The target is a DUF4440 domain-containing protein from Pseudomonadota.

Target sequence: MHTKALLDELVALETKLHQPSTRGDRQRLAALLHDDFREIGRSGLTYDRDQVLDALPREASPDAIHGDAFQLSLLADGLALLTYRSVRTDAQGITGSHTLRSSLWQRDTLGWRMRFHQGTPCAPFA

Starting nanobody, numbered sequentially along the chain: EVQLVESGGGLVQAGGSLRLFCAASGFTFSSAHMAWLRQAPGKRREWVALIASDGSTRYADSVKDRFTISRDNAKNTVSLQMNSLKPEDTAIYFCARLLPFDQYLWGQGTQVTVSS

All structures and effects on binding here are computed predictions, not measurements.

With the starting design as the baseline, Asp102Glu in CDR3 lowers predicted affinity. Both side chains form a salt bridge with the target's Arg101, but glutamate loses aspartate's hydrogen bond to the backbone of target Arg42. It also escapes the like charge of target Glu39, evidently without net benefit. The shorter acid seems to fit better, and it stays.

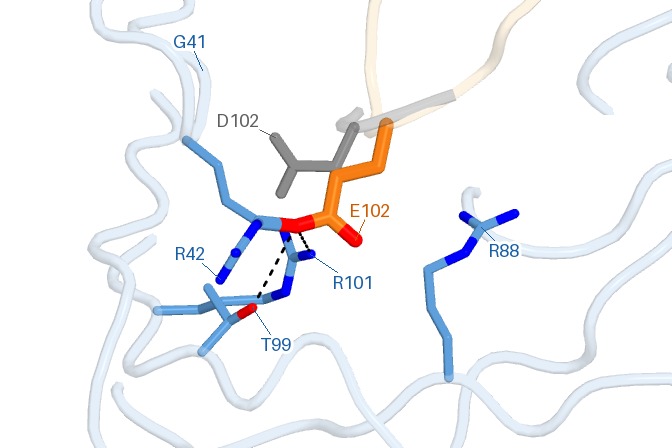
Asp102Glu near target Arg42, Arg88 and Arg101, with the old side chain gray, the new one orange and target residues blue. Throughout, dashed lines are the polar contacts of just the one model drawn; only those that persist from model to model count as bonds in the text.

Following Phe101Pro, also in CDR3, predicted binding is greatly reduced. Phenylalanine packs against the target's Phe37, Leu56, Met114 and His117, and its backbone hydrogen-bonds to target Glu39. Proline only grazes the surface. It lacks both a large ring and a backbone NH, either of which could explain the loss, so Phe101 stays.

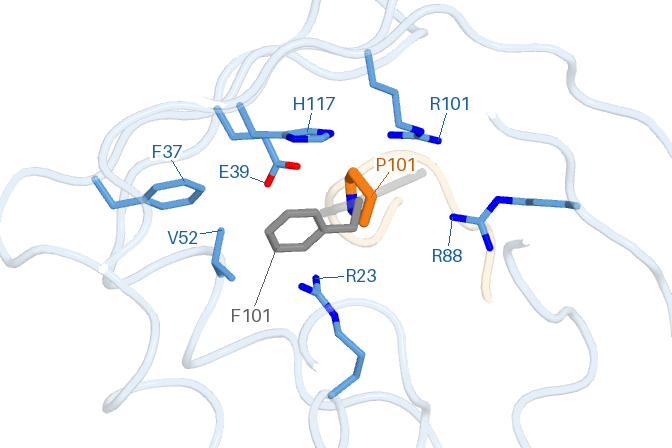
Phe101Pro with target Phe37, Glu39, Val52 and His117.

The next trial pairs Pro100Arg with Asp102Pro, which is predicted to hurt binding badly. Pro100 had rested against the target's Tyr47, Val52 and Leu56, while Asp102 supplied a salt bridge and hydrogen bonds. The variant has no reliable modelled placement, so there are no new contacts to interpret. Neither mutation is kept.

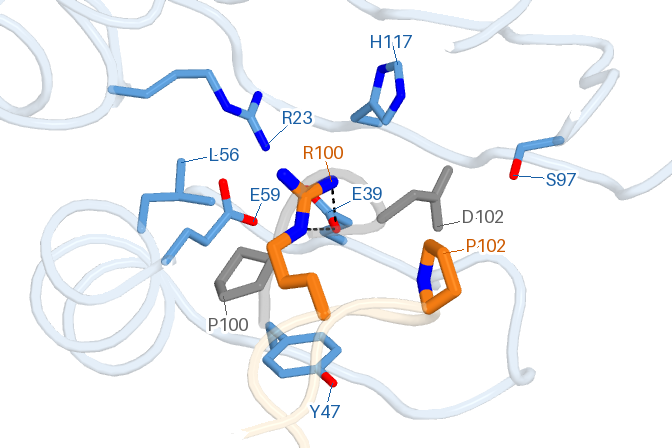
Pro100Arg and Asp102Pro with target Glu39, Tyr47 and Leu56.

With Gln103Glu and Tyr104Trp in CDR3, the modelled grip on the target is tighter than before. Glutamine simply packed against target Arg23. Glutamate adds salt bridges to the target's Arg23 and Arg88, a hydrogen bond to Ser61 and packing on Leu56. Neither aromatic residue at 104 makes a steady contact. Charge pairing is a plausible explanation, but the mutations are not tested separately. This becomes the best design so far.

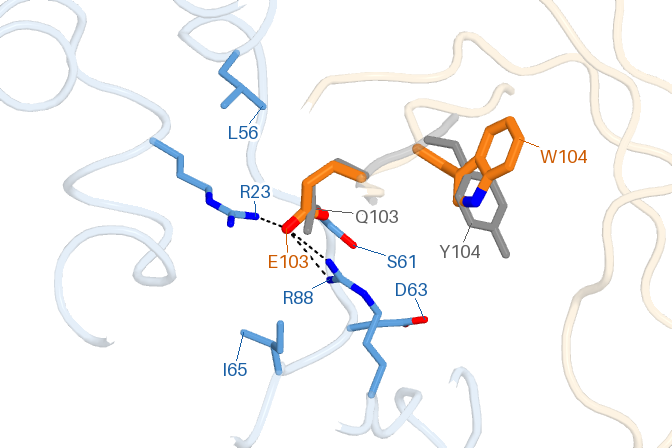
Gln103Glu and Tyr104Trp with target Arg23, Leu56, Ser61 and Arg88.

Leu99Lys with Asp102Ser, compared with the best design so far, is predicted to reduce affinity sharply. In CDR3, Lys99 replaces a lightly touching leucine and hydrogen-bonds to the backbone of target Glu59. Ser102 keeps the bond to the target's Arg42 backbone but cannot form the salt bridge with its Arg101. The missing charge may matter, though lysine could share the blame. Both are dropped.

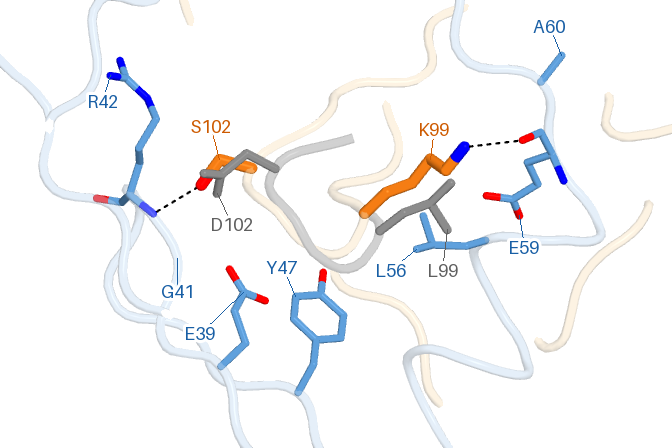
Leu99Lys and Asp102Ser with target Glu39, Arg42 and Glu59.

Swapping in Leu98Glu, in CDR3, is expected to leave the nanobody about an equally good binder. Leucine hydrogen-bonds to target Tyr47 only through its backbone. Glutamate keeps that bond, packs on Tyr47 and adds side-chain hydrogen bonds to the target's Ser43 and Tyr47. The cost of taking a charged group out of water may offset these gains. Leu98 remains for the next trial.

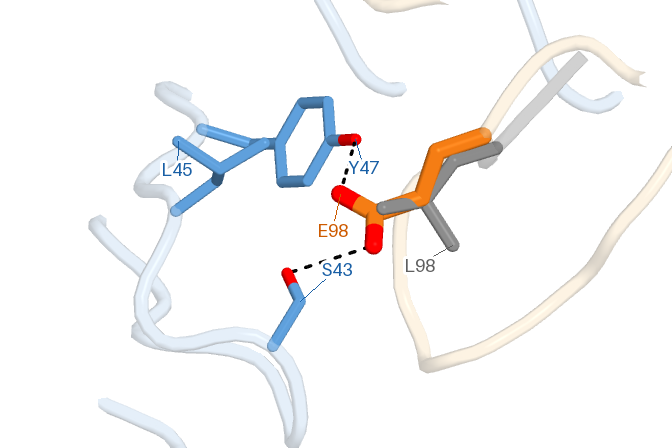
Leu98Glu with target Ser43, Leu45 and Tyr47.

Against the same baseline, Asp102Gly lowers predicted affinity steeply. Glycine makes a backbone hydrogen bond to target Arg88, but the packing on the target's Gly41 and Arg42, the bond to Arg42 and the salt bridge to Arg101 all disappear. This single mutation suggests that the aspartate side chain is valuable despite its nearness to target Glu39, and Asp102 stays.

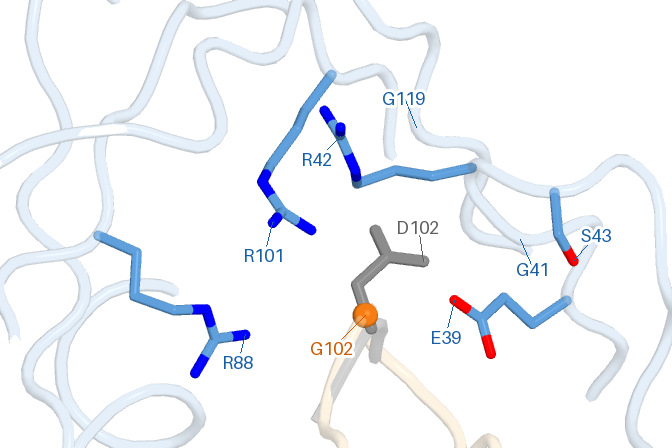
Asp102Gly with target Glu39, Gly41, Arg42, Arg88 and Arg101.

Following Leu50Ala in CDR2, computed binding is reduced. Leucine packs against the target's Leu45, whereas alanine makes no steady contact, and the binder's Ala52 loses touch with Leu45 too. A methyl group appears too short to cover this hydrophobic spot, so Leu50 is retained.

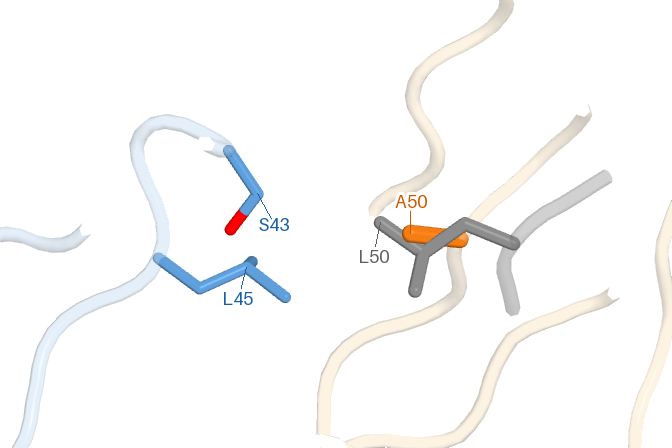
Leu50Ala with target Ser43 and Leu45.

The next mutation is Glu103Ser, which helps predicted binding. Serine gives up the salt bridges to the target's Arg23 and Arg88, and instead packs against and hydrogen-bonds to target Glu59. The binder's Leu99 now also packs on Glu59, and its Trp104 forms a backbone-to-backbone hydrogen bond with target Ala60. A small polar residue may let CDR3 settle against this target loop, and the salt bridges look dispensable. This is now the best design so far.

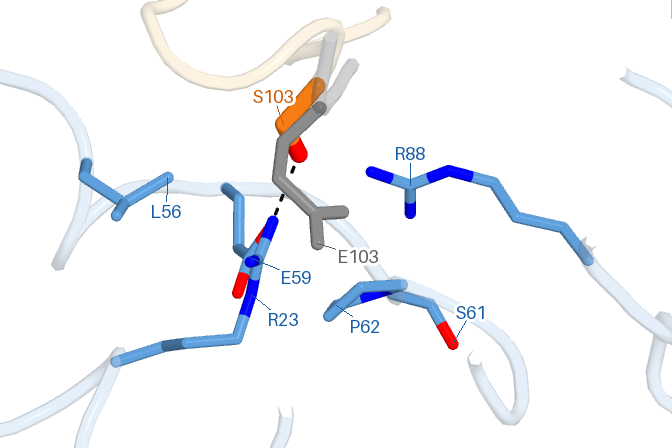
Glu103Ser with target Arg23, Glu59, Ser61 and Arg88.

With Leu98Val and Ser103Gln, the modelled grip is much looser than before. Valine keeps the backbone bond to target Tyr47 and adds packing on target Leu45. Glutamine leaves target Glu59 for Arg23. The binder's framework Arg44 also loses hydrogen bonds to the backbones of target Arg88 and Ile94, hinting that the disturbance spreads beyond CDR3. The pair is discarded.

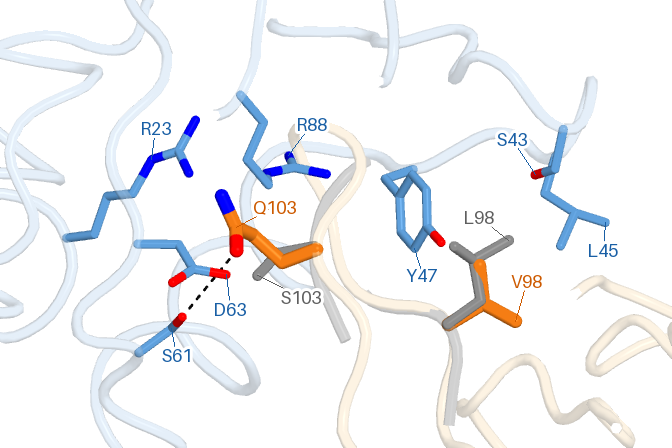
Leu98Val and Ser103Gln with target Arg23, Leu45 and Tyr47.

Ala52Phe in CDR2 with Asp102Arg, compared with the best design so far, is predicted to reduce affinity greatly. Ala52 had packed on target Leu45 and Asp102 had paired with target Arg101, but the variant cannot be placed with confidence. Charge reversal beside the target's arginines or crowding by the new ring could be responsible. Neither is carried forward.

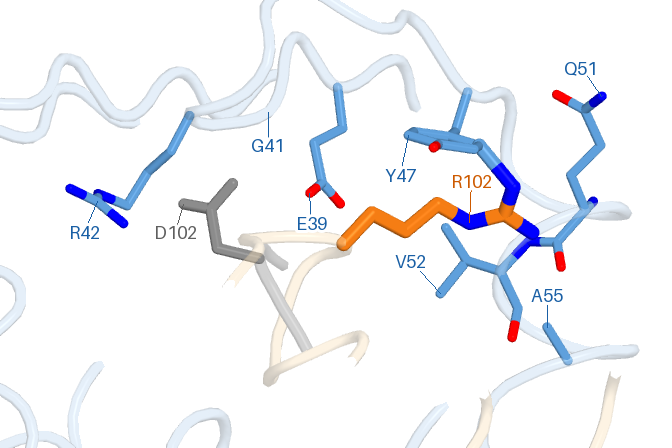
Asp102Arg with target Glu39, Gly41, Arg42 and Tyr47.

Swapping in His33Phe in CDR1 and Pro100Ser is expected to leave a much weaker binder. Histidine packs on the target's Leu45 and Tyr47, whereas phenylalanine keeps only Leu45. Serine still touches the target's Tyr47 and Val52 but lacks proline's rigidity, and the binder's Leu98 loses its backbone bond to Tyr47. Either mutation might unsettle the fit around that tyrosine, and both are dropped.

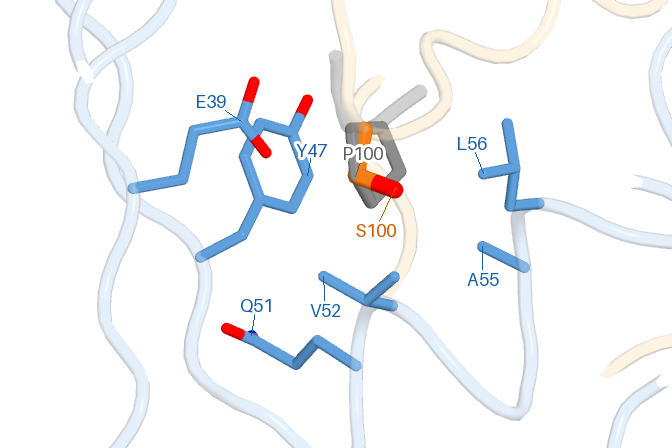
Pro100Ser with target Tyr47, Val52 and Leu56.

With the best design so far as the baseline, His33Asn with Leu98Glu raises predicted affinity. Asparagine still packs on target Leu45 and trades histidine's packing on target Tyr47 for a hydrogen bond. Glu98 again bonds to the target's Ser43 and Tyr47. Leu98Glu alone made little difference in an earlier design, so the gain may come from asparagine or from the two polar groups working together. Both are carried forward.

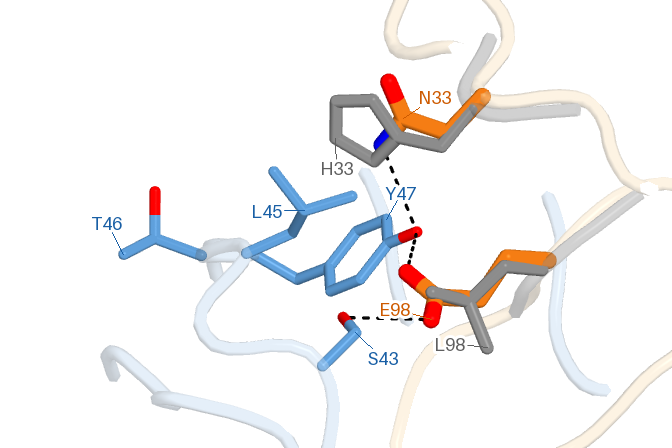
His33Asn and Leu98Glu with target Ser43, Leu45 and Tyr47.

Following Gly26Val in CDR1 and Leu99Ala, predicted binding is greatly reduced. Glycine brushed target Arg58, while valine makes no steady contact. Alanine keeps leucine's packing on target Ala55 but no longer reaches target Glu59, and the binder's Glu98 loses its backbone bond to target Tyr47. Lost packing at 99 or a strained CDR1 backbone could each contribute. Neither mutation is kept.

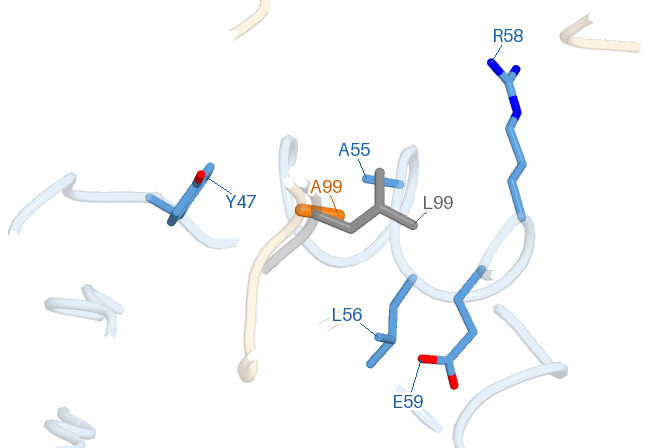
Leu99Ala with target Tyr47, Ala55 and Glu59.

The next trial combines Asn33Leu and Leu50His, which is predicted to hurt binding. Both original residues packed on target Leu45, and Asn33 also hydrogen-bonded to target Tyr47. Their replacements make only glancing contact, and the binder's Arg58 loses its bond to the backbone of target Ser43. Exchanging the polar and hydrophobic roles seems to spoil this patch, so the originals stay.

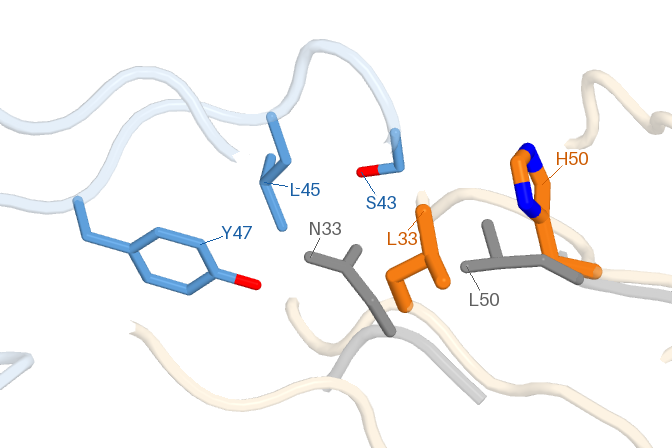
Asn33Leu and Leu50His with target Ser43, Leu45 and Tyr47.

With Asn33His and Ser103Pro, the modelled grip is far looser than before. Histidine trades the hydrogen bond to target Tyr47 for packing on it and a bond to the backbone of target Thr46. Proline abandons target Glu59 and packs on target Arg88. The nanobody shifts, and its Arg44 loses a salt bridge with target Asp63. Histidine was tolerated in earlier designs, which casts suspicion on proline without isolating it. Both are dropped.

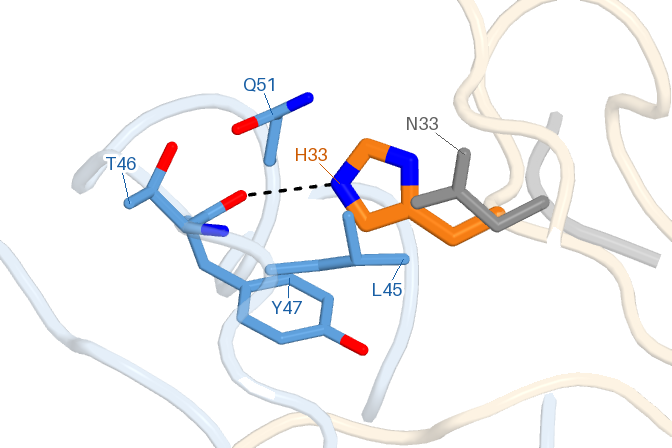
Asn33His with target Leu45, Thr46 and Tyr47.

The best design overall carries His33Asn, Leu98Glu, Gln103Ser and Tyr104Trp relative to the start. It is predicted to bind far better, with a confidently modelled interface.

Final sequence: EVQLVESGGGLVQAGGSLRLFCAASGFTFSSANMAWLRQAPGKRREWVALIASDGSTRYADSVKDRFTISRDNAKNTVSLQMNSLKPEDTAIYFCARELPFDSWLWGQGTQVTVSS

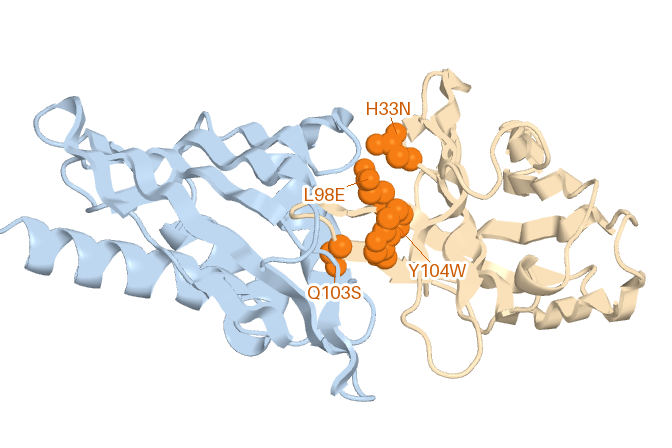
The final complex, with the target pale blue, the binder pale orange and side chains that differ from the start as orange spheres.

The predictions favor an interface carried largely by CDR3. Binder position 101 suits a large hydrophobic ring against the target's Leu17, Phe37, Val52, Met114 and His117. Position 102 suits a short acid that reaches both target Arg101 and the backbone of target Arg42. At 103, a small hydrogen-bonding serine facing target Glu59 is preferred to glutamate. Leu99 and Pro100 supply packing, and Trp104 contributes a backbone bond, though mutations at these positions are only tested in pairs.

Around the target's Ser43, Leu45 and Tyr47, the predictions favor a hydrophobic leucine at binder position 50 alongside the polar pair Asn33 and Glu98. Framework Arg44, never mutated, adds a salt bridge to target Asp63 and several hydrogen bonds. The clearest things to avoid are proline at 101, lengthening or removing the acid at 102, and trimming Leu50. Extra salt bridges or hydrogen bonds alone do not guarantee better predicted binding.